# Reshaping a minibinder against the phosphatase YfkJ

Our target is the bacterial low molecular weight protein-tyrosine-phosphatase YfkJ: MTAPKSVLFVCLGNICRSPTGEGVLQNLVEQRGLEDQIQIDSAGTIGYHEGNPADRRMRNHASQRGYDLLSRSRKITADDLERFDLVIAMDRQNLADIMSIDSSAENVRLLSHFLDDNWPEDVPDPYYGGADGFETVLDMIEAACPAILDRLLGREFESPAETNQ

And here is the 73-residue minibinder we start from: SLKDLRAILKRIKGYRDELKKFLKKLIKEGANKDDIKTARGLYKYLKKEIKVIKKRIAKQKIKNAATEVPNNQ

Folding the sequences together gives this model.
Amino acid sequence: MTAPKSVLFVCLGNICRSPTGEGVLQNLVEQRGLEDQIQIDSAGTIGYHEGNPADRRMRNHASQRGYDLLSRSRKITADDLERFDLVIAMDRQNLADIMSIDSSAENVRLLSHFLDDNWPEDVPDPYYGGADGFETVLDMIEAACPAILDRLLGREFESPAETNQ
Amino acid sequence: SLKDLRAILKRIKGYRDELKKFLKKLIKEGANKDDIKTARGLYKYLKKEIKVIKKRIAKQKIKNAATEVPNNQ
């Protein structure tokens, strides 16, 4: 009986991208019966939205794919970097903001680390855009979550780019 | 470090500038009052964070100057 593994999704406000990461991975974990093995949370690099649910538009798009985004916004802390086995930044600016909290942290990865080279490096911030932005967030997170789960379970994920042949 | 603080400042200024453009768009288009209020509040929040970081930079400059030993020997 092993201790659960934990992952924290992090974006700027914790109302669009990181709640989606939490919701999509939670759904996958439930589909595989792994609820007792995987703990999932999300946070933002700013605390302005603290206590608020996910953005209404993001919730609507996620709900159309069967995901319920139940998170409440909170700001990331230094303790999070020590507590979580894996911290996932949605874009390079989020990554830089996280590393500003603890530049020695070794458990922080971009979401795109779990994607092949055909995807953008950054998950775009959909807050300012139209419906395409929310769908792109869902597409990228859905594509990344199997590899994220494999990492948490101690299963080496071979990226699609590394499996040429 | 002073390099790190300046990088943080640059990123927060970028966030503020992008939001300012968005806020102007919302006002021009007559967007929902709650959306405008939220964006305006976030803009004010980012401006306050910029002031905080500038103060930290000023303090770090003083700290760095106080701890440096000139190589005069």

Let's look at the site. One side is a target helix carrying Gln93, Ala96, Asp97 and Ser100. Much of the rest is loops, which present Leu12, Ile46, Tyr48, Tyr127 and Tyr128. The binder's first helix runs from the target's Ser100 to that last pair of tyrosines, while its second lies against Ile46 and Tyr48.

Nobody has measured binding here; every structure and outcome is a computed prediction. We compare each mutant with the baseline, meaning the best design so far.

## E18K

For the E18K variant, the interface is predicted to bind better. On the binder's first helix, both Glu18 and Lys18 rest against the target's Tyr128, so the contacts don't explain the gain, though the reversed charge may matter. Lys18 joins the baseline.

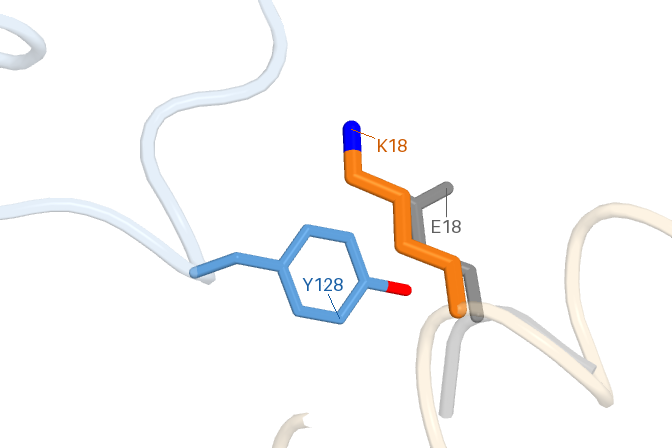
E18K beside the target's Tyr128, with the old side chain in gray, the new one in orange and target residues in blue. Each close-up shows one of several predicted models, with close polar atoms joined by dashes; the text follows the consensus of the predictions, so the two can differ.

## K18F

The model says K18F greatly weakens the interface. Where lysine lies along the target's Tyr128, phenylalanine leaves the binder without a reliable placement. An aromatic neighbor, it seems, is no guarantee that another ring will fit. We keep Lys18.

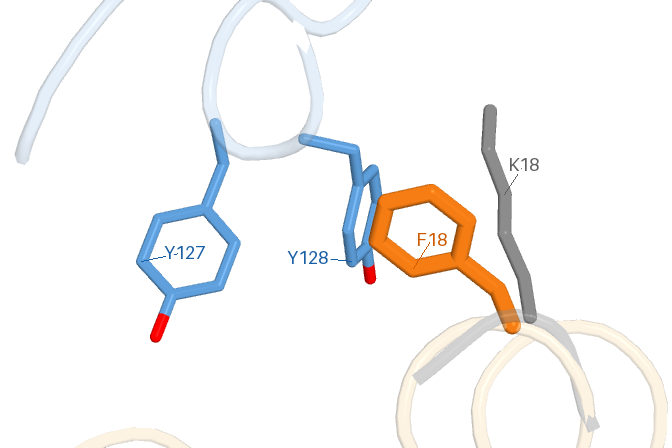
K18F laid onto the earlier design's pose, with the target's Tyr127 and Tyr128.

## F22Y and Y45E

In the mutant with F22Y and Y45E, predicted binding is sharply diminished. In the baseline, Phe22 meets the target's Tyr127 and Tyr128, and Tyr45, on our second helix, meets its Ile46 and Tyr48. The mutant cannot be placed with confidence, and this pair alone can't tell us which change is responsible. We take neither.

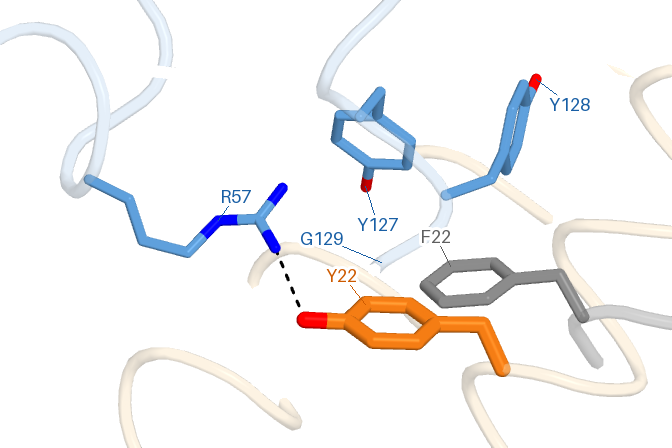
F22Y with the target's Arg57, Tyr127, Tyr128 and Gly129.

## F22Y and G41W

The computed effect of F22Y with G41W is strongly negative. The binder's Gly41 only grazes the target's Tyr48, and tryptophan might need more room than there is. With two changes and an uncertain binding position, that remains a guess. The baseline stands.

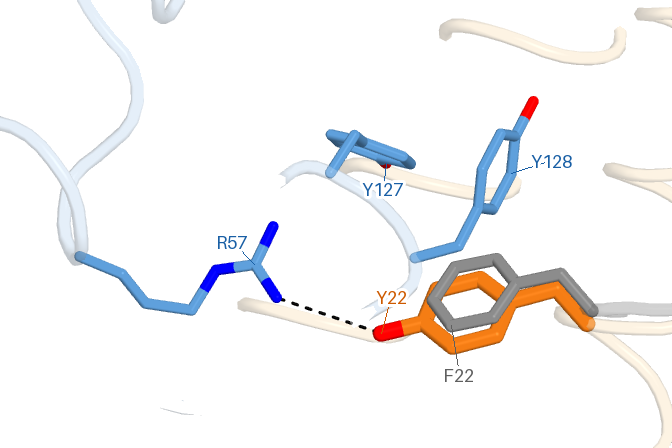
F22Y near the target's Arg57, Tyr127 and Tyr128.

## K18Q

With K18Q applied, binding is expected to be maintained. Glutamine leans on the target's Tyr128 as lysine does. Since a neutral side chain serves about as well, the earlier gain may come from removing glutamate's negative charge. Lys18 stays.

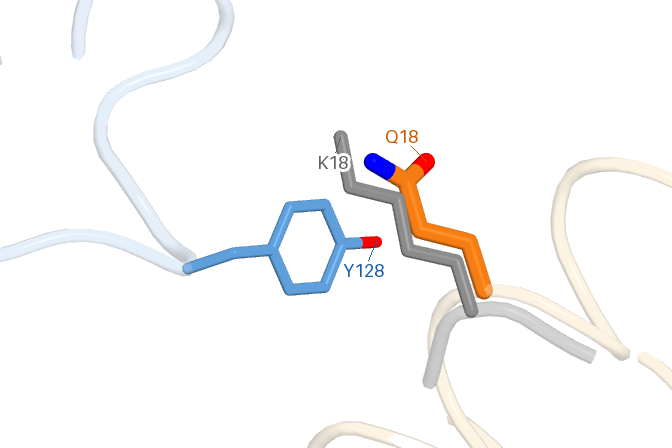
K18Q next to the target's Tyr128.

## T38F and A39I

For the variant with T38F and A39I, we have a prediction of far worse binding. On our second helix, Thr38 skims the target's Tyr48, His49 and Tyr127, and Ala39 just reaches Tyr127. Enlarging both gives no trustworthy complex, perhaps through crowding, and we drop the pair.

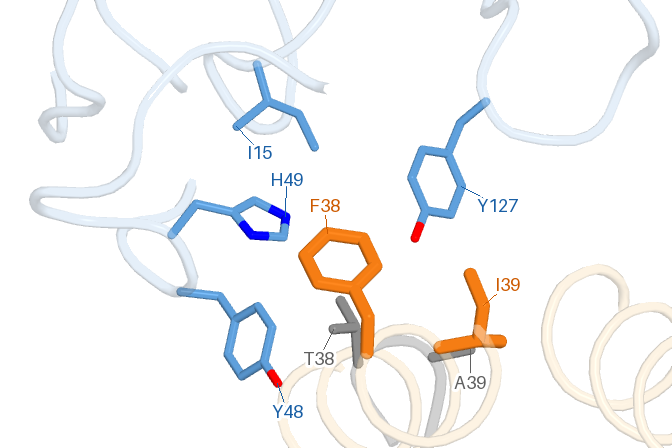
T38F and A39I among the target's Ile15, Tyr48, His49 and Tyr127.

## L19F and A39F

The model says L19F with A39F weakens the interface. Position 19, on our first helix, keeps the target's Tyr128 and adds its Leu12. Phe39 settles against the target's Tyr127, but our Phe22 loses that same ring. The new contacts may therefore displace a more useful one. Neither change is kept.

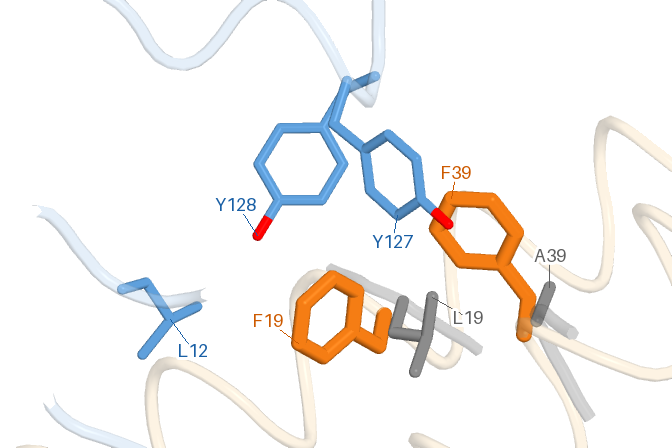
L19F and A39F with the target's Leu12, Tyr127 and Tyr128.

## D4M

In mutant D4M, predicted binding is enhanced. Asp4, near the start of our first helix, has no lasting partner, whereas methionine reaches the target's Ser100. A flexible, uncharged side chain plausibly extends the packing at this edge. We carry Met4 forward.

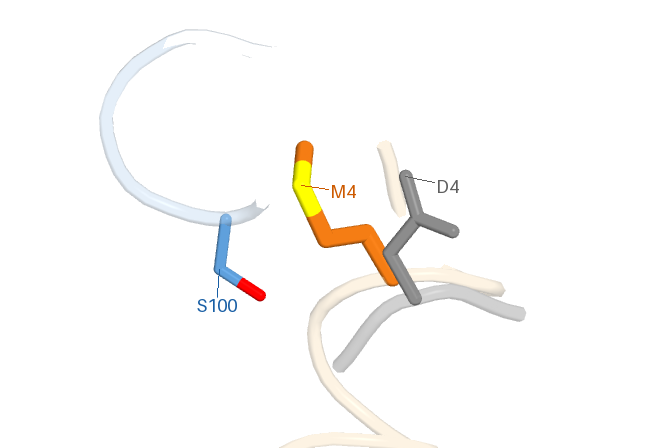
D4M beside the target's Ser100.

## I12Y

The modelled effect of I12Y on binding is positive. Our Ile12 makes no consistent contact, but the longer tyrosine reaches from the first helix to the target's Ile46. Its ring probably covers more of a hydrophobic side chain that our Tyr45 already touches. Tyr12 enters the baseline.

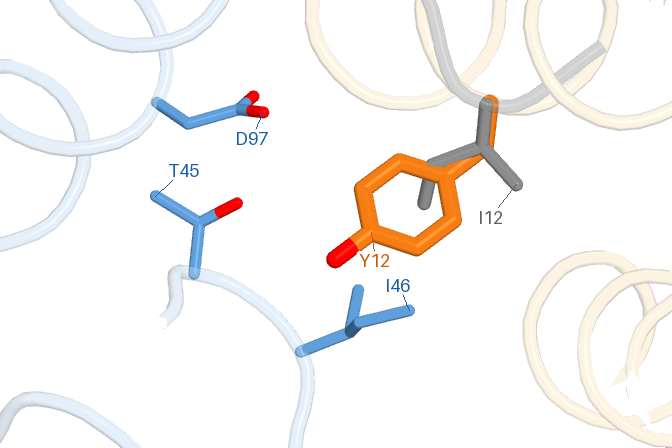
I12Y with the target's Thr45, Ile46 and Asp97.

## L19Y and F22D

With L19Y and F22D applied, binding is expected to be greatly reduced. Our Leu19 now only brushes the target's Tyr127 and Tyr128; Tyr19 lies against its Leu12 and Tyr128 and hydrogen-bonds to Asp125. Asp22 keeps Tyr128 but gives up Tyr127.

Elsewhere, our Lys18 leaves Tyr128 for a salt bridge with Asp125, and our Leu26 and Ala39 pick up Tyr128. This looks like a shifted interface whose added contacts fail to repay its losses. We keep neither change.

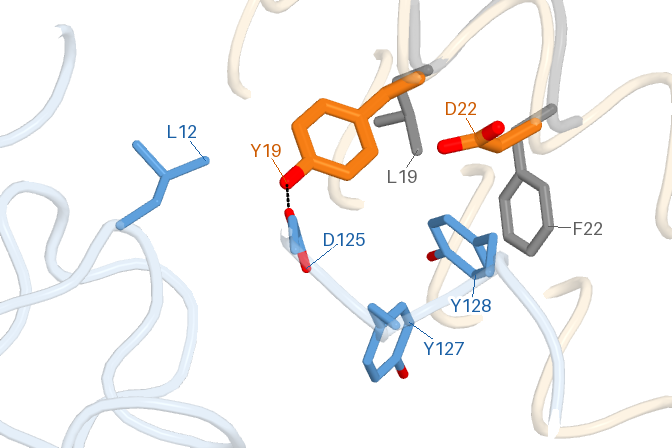
L19Y and F22D with the target's Leu12, Asp125, Tyr127 and Tyr128.

## L19M

For the L19M variant, predicted binding is about the same. Methionine sits against the target's Tyr127 and Tyr128 more fully than leucine does, yet that extra nonpolar contact appears to buy little. The baseline is unchanged.

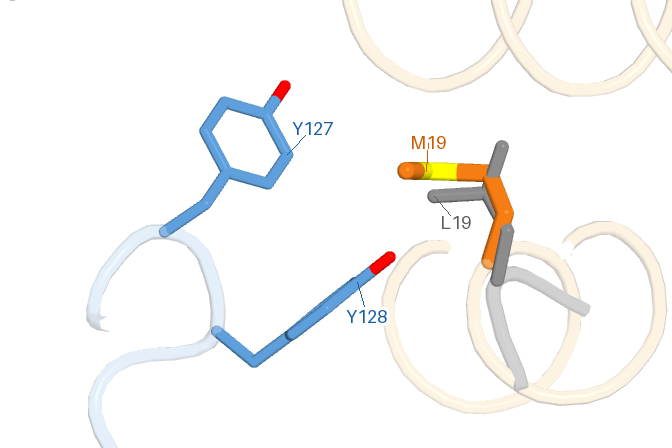
L19M beside the target's Tyr127 and Tyr128.

## M4Y

The model says M4Y weakens the interface. Tyrosine retains methionine's contact with the target's Ser100 and even adds a hydrogen bond to its backbone, so the contacts don't account for the loss. We stay with Met4.

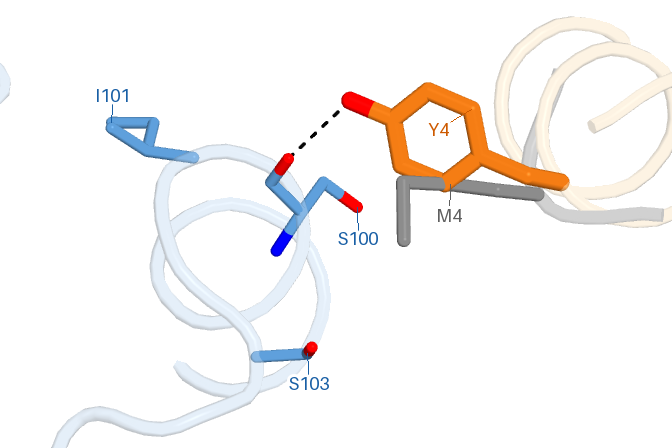
M4Y with the target's Ser100, Ile101 and Ser103.

## L19I and Y45M

In the mutant with L19I and Y45M, computed binding is diminished. Ile19 makes firmer contact with the target's Tyr128. Met45 still touches the target's Ile46 and Tyr48, but lacks the hydroxyl with which Tyr45 now bonds to the backbone of Gly47. That may be the cost, although the two changes aren't separated. Both are set aside.

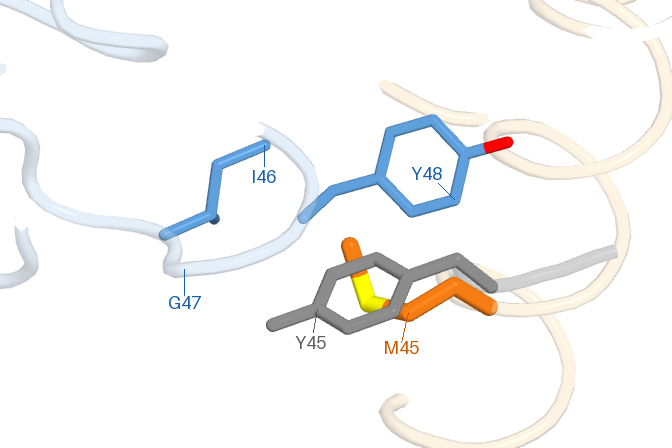
Y45M with the target's Ile46, Gly47 and Tyr48.

## F22V

The predicted effect of F22V is negative. Phenylalanine spans the target's Tyr127 and Tyr128, while valine reaches only Tyr128. A short, branched side chain seems unable to serve both rings, so we leave the baseline alone.

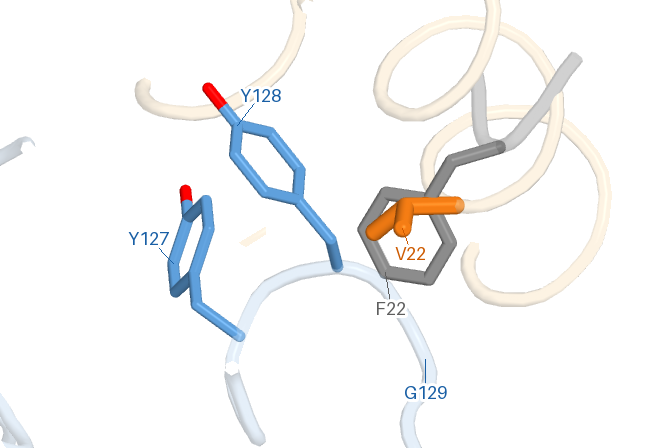
F22V beside the target's Tyr127, Tyr128 and Gly129.

## L19T and F22Y

With L19T and F22Y applied, binding is expected to be enhanced. Thr19 replaces a glancing contact with a hydrogen bond to the target's Tyr128. Tyr22 keeps both target tyrosines and adds hydrogen bonds to the target's Arg57 and the backbone of Tyr127. Our Leu42 also gains contact with Tyr127.

The two hydroxyls plausibly satisfy polar groups around this aromatic patch, though we can't divide the credit. Recall that F22Y fares badly alongside Y45E or G41W, which now suggests trouble with those partners or that earlier background. Thr19 and Tyr22 both join the baseline.

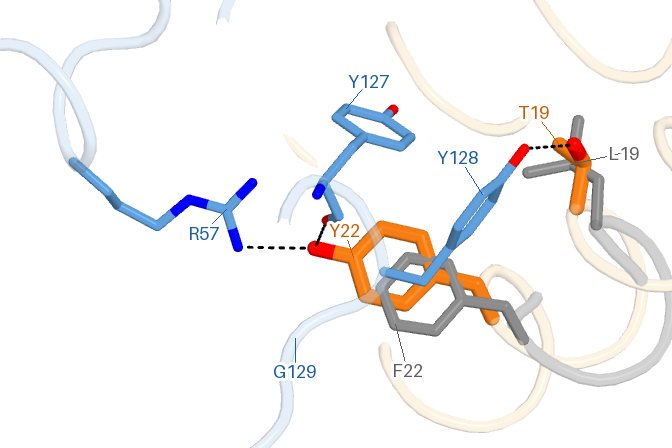
F22Y and L19T with the target's Arg57, Tyr127, Tyr128 and Gly129.

## Y45E

For the Y45E variant, the interface is predicted to bind far worse. Glutamate keeps the target's Tyr48 but loses Ile46 and the bond to Gly47. The damage spreads: our Arg11 loses its packing against Asp97, Tyr22 its bond to the Tyr127 backbone, and Leu42 its backbone bond to Tyr48. A charged group probably suits this hydrophobic spot poorly. We keep Tyr45.

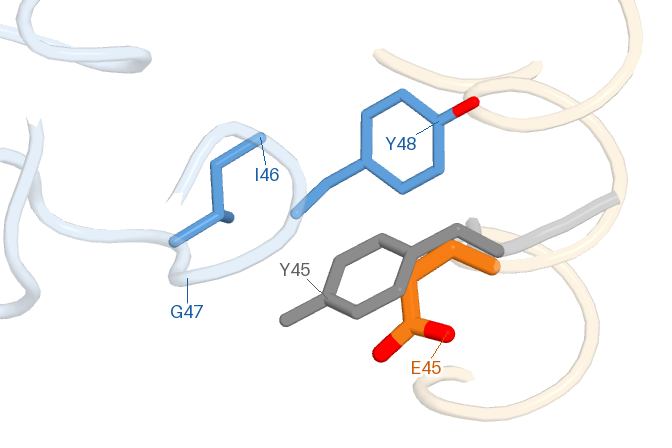
Y45E beside the target's Ile46, Gly47 and Tyr48.

## A39V

The model says A39V leaves the interface about as strong as before. Valine, like alanine, hardly reaches the target's Tyr127. Our Tyr15 gains packing against the target's Asp97, with no evident benefit. Ala39 stays.

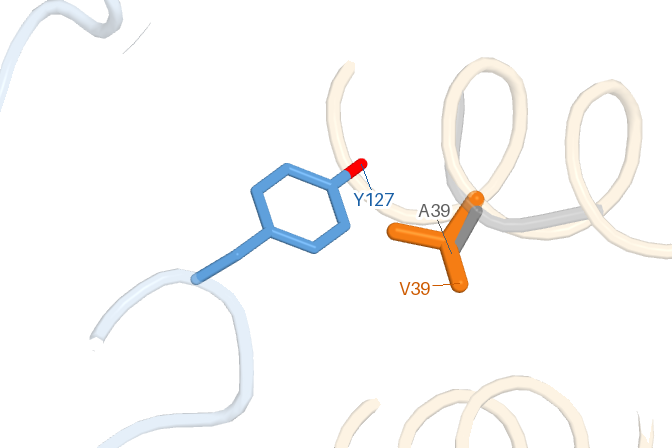
A39V near the target's Tyr127.

## Y22I

In mutant Y22I, predicted binding is diminished. Isoleucine holds only the target's Tyr128, losing the Tyr127 contact and both hydrogen bonds. The salt bridge from our Asp35 to the target's Arg56 goes too. As with valine, the missing ring seems to matter, and we keep Tyr22.

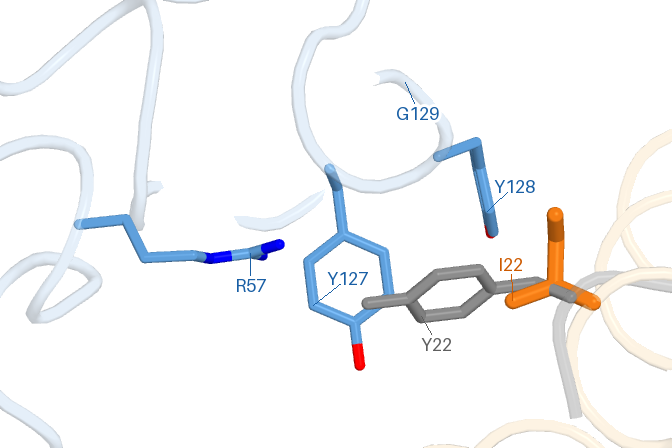
Y22I with the target's Arg57, Tyr127, Tyr128 and Gly129.

## Y45L

The computed effect of Y45L is strongly negative. Leucine touches the target's Tyr48 but loses Ile46 and the Gly47 bond, and new packing between our Tyr15 and the target's Asp97 doesn't compensate. Being hydrophobic is apparently not enough without tyrosine's reach and hydroxyl. Tyr45 remains.

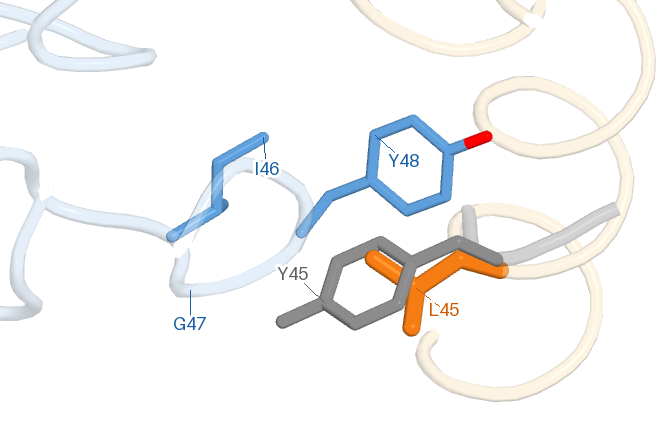
Y45L with the target's Ile46, Gly47 and Tyr48.

## What this target wants

The best design overall carries D4M, I12Y, E18K, L19T and F22Y: SLKMLRAILKRYKGYRDKTKKYLKKLIKEGANKDDIKTARGLYKYLKKEIKVIKKRIAKQKIKNAATEVPNNQ

It is predicted to bind far better than the start, and its interface is modelled with confidence.

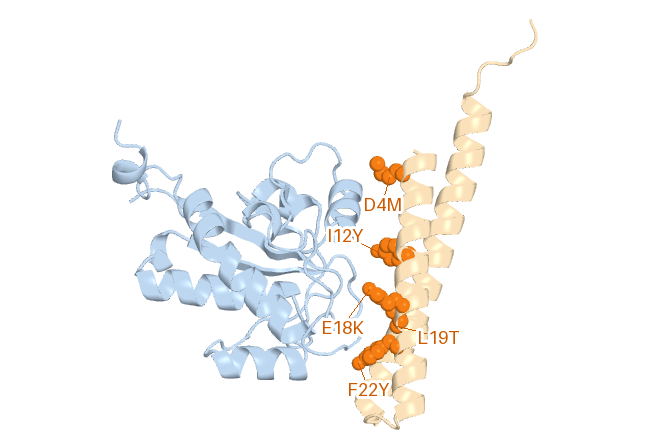
The whole final complex, with the target in pale blue, the binder in pale orange and the side chains that differ from the start as orange spheres.

So what do the predictions favor? First, tyrosines that combine packing with hydrogen bonds. The binder's Tyr45 engages the target loop from Ile46 to Tyr48, and its Tyr22, accompanied by Thr19, engages Arg57, Tyr127 and Tyr128. They also favor methionine at binder position 4 against Ser100, tyrosine at 12 against Ile46, and lysine or glutamine at 18 against Tyr128.

Around these, our Arg11 and Tyr15 make polar bonds to the target's Asp97, Ile8 meets Ser100, Asp35 pairs with Arg56, and Thr38 and Leu42 bond to Tyr48. None of those binder residues is changed on its own, so their individual worth is unknown.

The predictions argue against giving up the ring at binder position 22 or 45, against phenylalanine at 18 or tyrosine at 4, and, less certainly because the changes come in pairs, against large side chains at 38, 39 and 41. Above all, they favor designs that keep both of the target's tyrosine-bearing loops engaged.